# Fitting a minibinder to a Bilophila RsbRD domain

How can a small helical protein cover exposed methionines and leucines while satisfying the charges and backbone groups around them? This is the problem posed by a site on the RsbT co-antagonist protein RsbRD N-terminal domain-containing protein from Bilophila.

Target sequence: MSTEDIISARRDAAIQKWTEAVFAMYPFETTGFIRTQRDQFANPVGHATRAAGEQIYDAVTGRDVDMEKVHASVAALIRIRAVQDLKPEQAVGVLYLYKSVLRELLLADMLAAGDVQGFLDMGDRLDTLCLMAFNLYLADREQVYAERVAQQRREASQIRRWAARHGLVENQDGE

Starting 70-residue minibinder: SKLQRDVFFELVRLQSALDLSNPEDKAMYDKIEEMIEKLLGTKSDEATKRLMNTPEYKEIMAFKKKFEAR

This is the structural model for those sequences.
């Protein structure tokens, strides 16, 4: 059985197993909804997770892919987690879950096919995607913090204008 | 495409290995970031190969060879 045959035969199982592992990282009350709600408009987190799982598998295993779509799928997954205020290890660490999935589903067959280097290359690609995901997470967190600072400044300005209208402070020009 | 994918992973791997306290490495980091953005826009092997023939790409590859000798 060739490496390409192995990758194709295990694709659906790998994506499903990874997706379930990602959903298991949410609180128990949330996990039930995310797993069972199939409507992409009612469950955008579940939809984005499954889409990222497909793109990551194809990119990592050496299938023909559009890297712009891979980047966009990972970026969408990471943005959701950055907005949820997850820690870096929670937000990016889901990509590392693919290491155990690929080992479980592909390693024995790839060894039997004599393609040890192919399996090691998958690990290297996954590590590289984790580095990309970390950079995306940091950029997203910077944007979240910048918006929170801007909102705090708008709220302080509104309070100052309210206080000035009621004679409690002097008006400030140019701010 | 397999070519776009392979070039992408090579660029990100090099970029992640740079020492940003070194000004030459920092400048190269930024050049690689710009190249990745261009690479993601390529939609055929021909477009990717055209990008690989640019002076900007060749500069990155020359740097990579020098970096690996450090």
């Amino acid at each position: 059985m060739s490496t390409e045959d192995i990758i194709s035969a295990r694709r659906d199982a790998a994506i499903q197993k990874w997706t379930e592992a990602v959903f298991a990282m949410y609180p128990f009350e949330t996990t039930g909804f995310i797993r069972t709600q199939r409507d992409q408009f009612a469950n955008p987190v579940g939809h984005a997770t499954r889409a990222a799982g497909e793109q990551i598998y194809d990119a990592v295993t050496g299938r023909d892919v559009d890297m712009e779509k891979v980047h966009a799928s990972v970026a969408a997954l990471i943005r959701i987690r950055a907005v949820q205020d997850l820690k870096p290890e929670q937000a990016v660490g889901v990509l590392y879950l693919y290491k155990s999935v690929l080992r479980e589903l592909l390693l024995a067959d790839m060894l039997a096919a004599g393609d040890v280097q192919g399996f090691l290359d998958m690990g290297d690609r996954l590590d590289t995607l984790c580095l990309m995901a970390f950079n995306l997470y940091l950029a997203d967190r910077e944007q979240v913090y910048a918006e929170r600072v801007a909102q705090q400044r708008r709220e302080a300005s509104q309070i100052r204008r309210w206080a000035a209208r009621h004679g409690l402070v002097e008006n400030q020009d140019g701010e | 495409s397999k070519l776009q994918r392979d070039v992408f992973f090579e660029l990100v791997r090099l970029q992640s290995a740079l020492d940003l306290s070194n000004p030459e490495d920092k400048a190269m980091y930024d050049k690689i970031e710009e190249m990745i953005e261009k690479l993601l826009g390529t939609k055929s092997d021909e477009a990717t190969k055209r990008l690989m023939n640019t002076p900007e790409y060749k500069e990155i590859m020359a740097f990579k060879k020098k970096f690996e000798a450090r």

All structures and binding effects here are computed, not measured. Each design adds mutations to the best binder so far, called the parent, and is compared with it.

## 1. Positions 16 and 41

Problem: Do S to A at position 16 and G to K at position 41 weaken or strengthen association with the target?

Solution: Neither, by prediction, so the parent stays. Residue 16, in the binder's first helix, grazes target L131 either way. In the second helix, K41 adds a salt bridge to target E68, without net benefit from the pair.

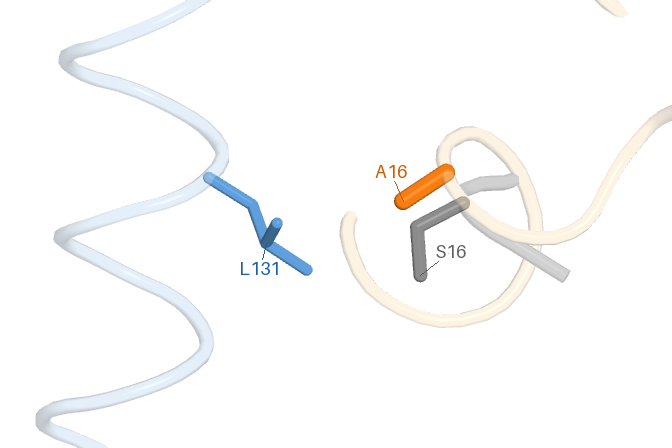
S to A at position 16 beside target L131, with the old side chain gray, the new orange and the target blue. The close-ups each come from a single predicted structure, whose polar contacts are dashed; the text counts only contacts that most of the models share.

## 2. Positions 1 and 9

Problem: Would S to A at position 1 and F to I at position 9 strengthen the binder's grip?

Solution: No, the predicted grip is far weaker, with no reliable placement. In the parent, S1 hydrogen-bonds through its backbone to target D64 and V65, while F9 nestles against target M67, R125, T128 and L129. Isoleucine may fill that space poorly.

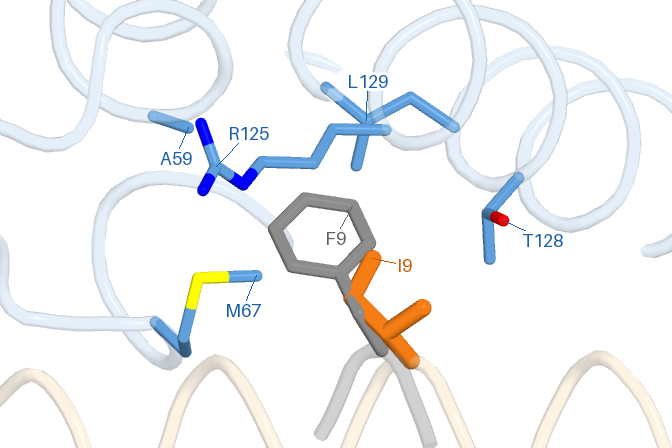
F to I at position 9, with target M67, R125, T128 and L129.

## 3. Positions 5 and 14

Problem: Would a design with R to N at position 5 and L to F at position 14 bind less well than the parent?

Solution: No, it is predicted to bind far better and becomes the parent. Binder R5 holds a positive charge near target R125. N5 instead hydrogen-bonds to R125 and the target backbone at D58, A59 and R63, and binder D6 gains a salt bridge to R125. Relief of repulsion plausibly helps. Residue 14 makes no lasting contact either way, though its effect is not isolated.

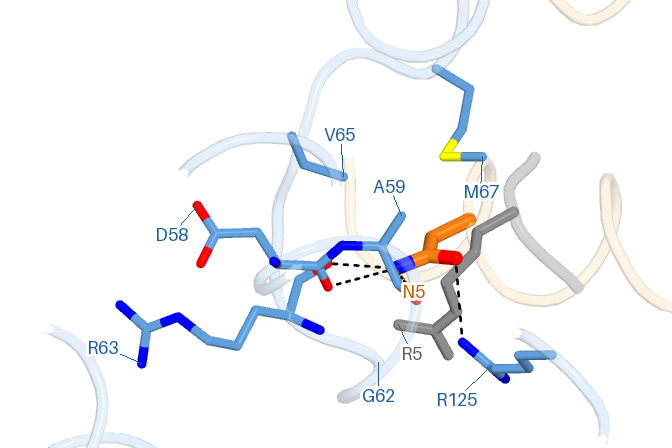
R to N at position 5, with target D58, A59, R63 and R125.

## 4. Positions 16, 38 and 41

Problem: What do S to E at position 16, K to V at position 38 and G to K at position 41 do to binding?

Solution: They strengthen predicted binding, and all three carry forward. Unlike the parent's serine, E16 rests against target T128 and L131 and hydrogen-bonds to the M132 backbone. Binder K41 pairs with target E68, while residue 38 has no stable contact before or after. K41 brings no net gain in design 1, hinting that E16 contributes.

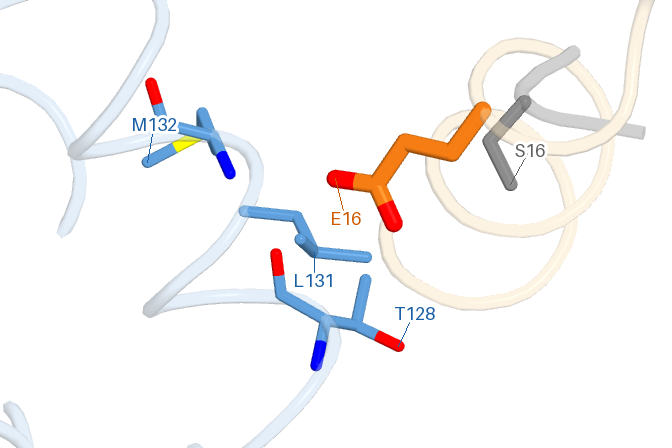
S to E at position 16, with target T128, L131 and M132.

## 5. Positions 5 and 41

Problem: What is the expected outcome of N to R at position 5 and K to Q at position 41?

Solution: Probably diminished binding, so the parent stays. Arginine again sits near target R125, which loses its salt bridge to binder D6. At position 41, the salt bridge to target E68 becomes a hydrogen bond. Either electrostatic change could be responsible.

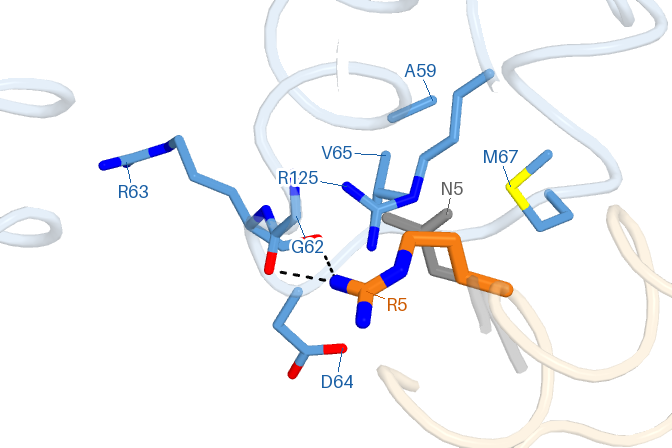
N to R at position 5, with target G62, R63, M67 and R125.

## 6. Positions 4, 5 and 16

Problem: Do Q to E at position 4, N to D at position 5 and E to G at position 16 give better affinity than the parent has?

Solution: No, predicted affinity is far poorer, and the binding geometry is uncertain. The parent's Q4 and N5 hydrogen-bond to the target backbone, and carboxylates cannot replace amides as donors. Glycine also removes the E16 side chain and may loosen the helix.

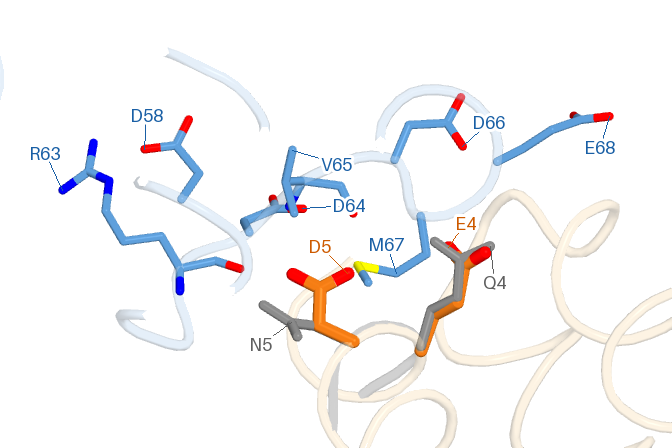
N to D at position 5 and Q to E at position 4, overlaid on the parent's pose, with target D58, R63 and M67.

## 7. Positions 1, 5 and 43

Problem: Do S to G at position 1, N to Q at position 5 and K to R at position 43 weaken or strengthen association?

Solution: They greatly weaken the modelled association. G1 only brushes target D64 and V65, losing serine's hydrogen bonds. Q5 keeps bonds to target R63 and R125 but loses those to D58 and A59, suggesting that amide reach matters. Binder E16 also shifts toward target N135, while R43, in a loop, preserves salt bridges to target D66 and E68.

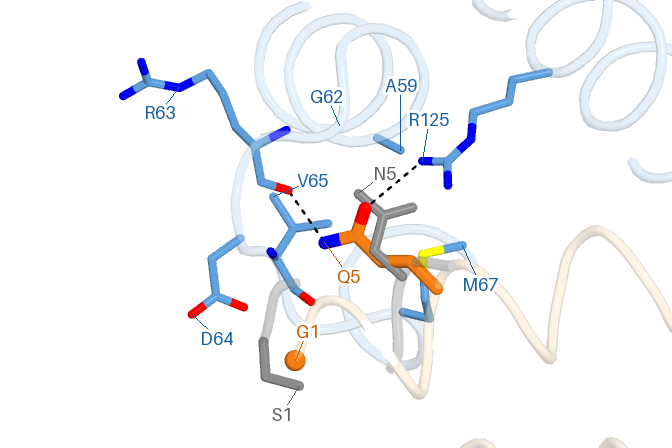
N to Q at position 5 and S to G at position 1, with target R63, D64, V65 and R125.

## 8. Positions 4, 9 and 43

Problem: Would Q to R at position 4, F to K at position 9 and K to N at position 43 tighten the grip?

Solution: No, the computed grip is far weaker, and no trustworthy complex emerges. K9 would put a positive charge in a largely nonpolar spot beside target R125. Neutral N43 cannot form salt bridges, and R4 may disturb the contact with target M67.

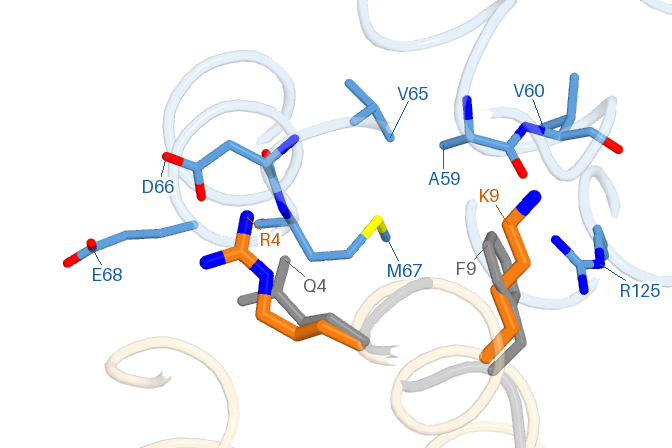
F to K at position 9 and Q to R at position 4, overlaid on the parent's pose, with target M67 and R125.

## 9. Positions 5 and 16

Problem: Would a design with N to F at position 5 and E to S at position 16 bind less well than the parent?

Solution: Yes, far less well by prediction, with its placement unresolved. A phenyl ring cannot supply asparagine's hydrogen bonds, and serine is probably too short to keep glutamate's contacts with target T128 and M132.

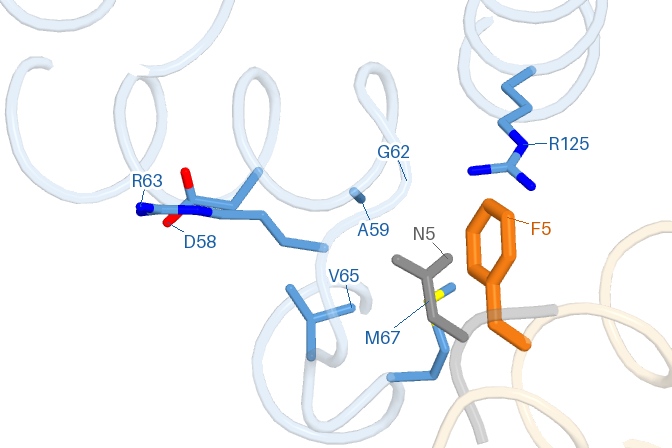
N to F at position 5, with target D58, A59, R63 and R125.

## 10. Positions 9 and 12

Problem: What do F to K at position 9 and V to L at position 12 do to binding?

Solution: They sharply weaken predicted binding, leaving no dependable structure. Lysine again replaces the aromatic ring, and leucine may crowd target T128, where the parent's valine rests.

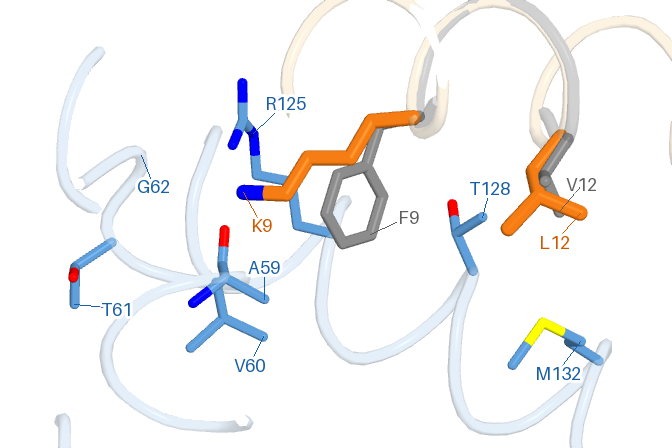
F to K at position 9 and V to L at position 12, overlaid on the parent's pose, with target R125 and T128.

## 11. Positions 2, 9 and 29

Problem: What is the expected outcome of K to N at position 2, F to N at position 9 and Y to W at position 29?

Solution: Probably much diminished binding, without a settled orientation. The parent's K2 hydrogen-bonds to the backbone of target G62, and its Y29 just skims target N135. Losing the broad nonpolar contact of F9 seems the likeliest cause.

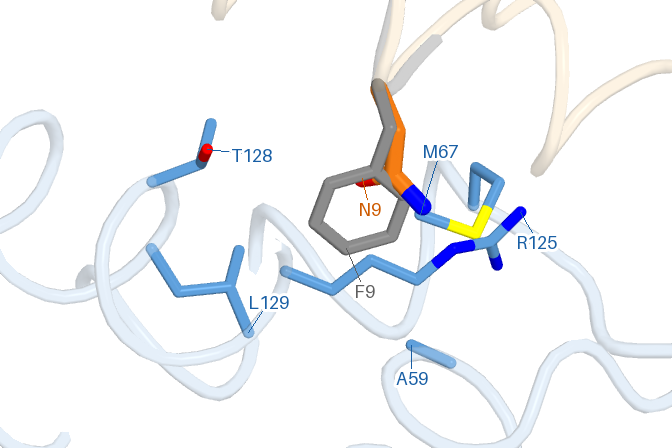
F to N at position 9, overlaid on the parent's pose, with target A59, M67 and L129.

## 12. Positions 8 and 9

Problem: Do F to L at position 8 and F to D at position 9 improve on the parent's affinity?

Solution: No, computed affinity is far poorer, and the binder cannot be reliably placed. Both parent rings lie against target M67, with F8 also covering target M132. Leucine offers less surface, and aspartate is probably costly to bury.

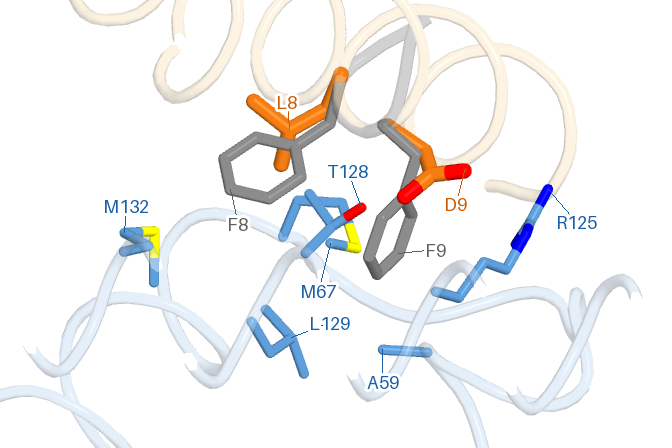
F to D at position 9 and F to L at position 8, overlaid on the parent's pose, with target M67 and M132.

## 13. Positions 16 and 40

Problem: Do E to D at position 16 and L to A at position 40 weaken or strengthen association?

Solution: They greatly weaken predicted association, leaving the interface undefined. Both shorten a contacting side chain. D16 may fall short of target T128, L131 and M132, while alanine probably cannot span target M67, E68 and H71 as leucine does.

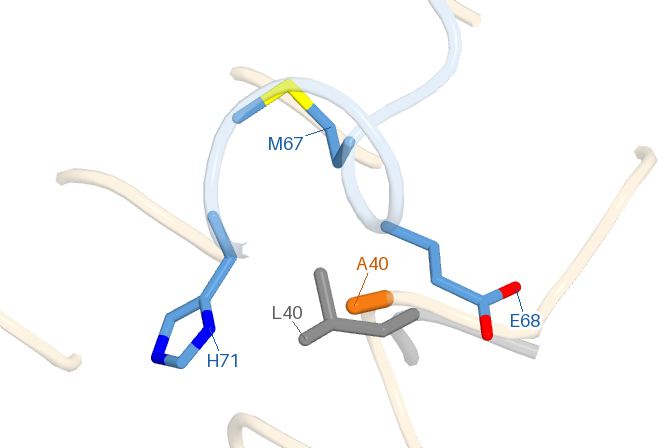
L to A at position 40, with target M67, E68 and H71.

## 14. Positions 9, 12 and 16

Problem: Would F to I at position 9, V to P at position 12 and E to D at position 16 strengthen the grip?

Solution: No, the modelled grip is far weaker, with no convincing bound arrangement. Three side chains that meet target T128 change together, and proline may also kink the first helix.

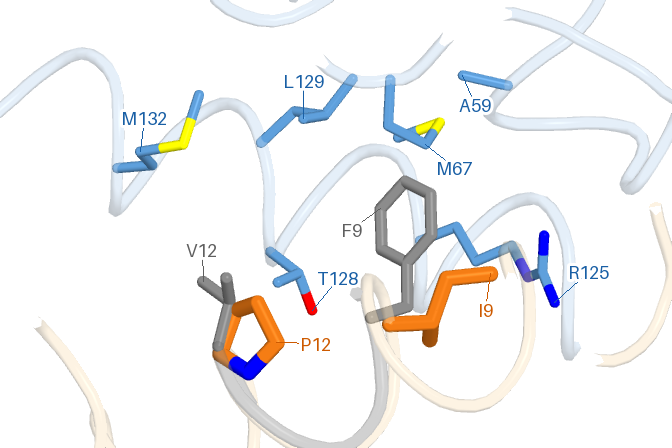
F to I at position 9 and V to P at position 12, overlaid on the parent's pose, with target T128 and L129.

## 15. Positions 1, 8 and 40

Problem: Would a design with S to T at position 1, F to S at position 8 and L to I at position 40 bind less well than the parent?

Solution: Yes, predicted binding is far poorer, and its geometry is unclear. Serine removes the ring covering target M67 and M132, and isoleucine's different branching may fit poorly. Threonine could in principle keep the backbone bonds of S1.

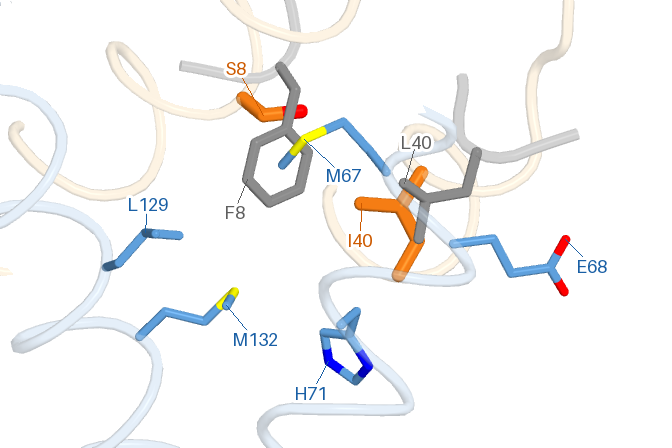
L to I at position 40 and F to S at position 8, with target M67, H71 and M132.

## What this target wants

Design 4 is the best overall, predicted to bind far better than the start. It carries N5, F14, E16, V38 and K41.

Final sequence: SKLQNDVFFELVRFQEALDLSNPEDKAMYDKIEEMIEVLLKTKSDEATKRLMNTPEYKEIMAFKKKFEAR

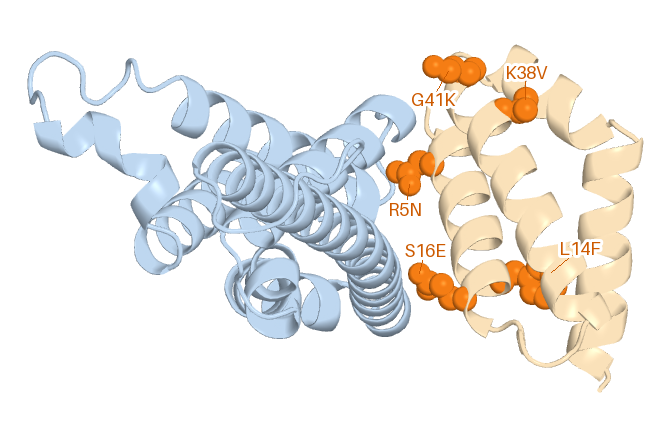
The final complex, with the target pale blue, the binder pale orange and side chains that differ from the start as orange spheres.

The predictions favor a nonpolar center of binder F8, F9, V12 and L40 over target M67, T128, L129 and M132. Beside it, they favor a short neutral amide at position 5, bonding to the target backbone and R125 while binder D6 pairs with that arginine. Binder S1, K2 and Q4 add bonds along the target's 62–67 stretch, E16 reaches toward target M132, and K41 and K43 face the acidic patch of target D66 and E68.

Because mutations always come in groups, individual preferences remain inferences. With that caveat, the predictions favor avoiding charge or extra length at position 5, replacement of the rings at 8 and 9, shorter side chains at 16 and 40, and proline within the first helix.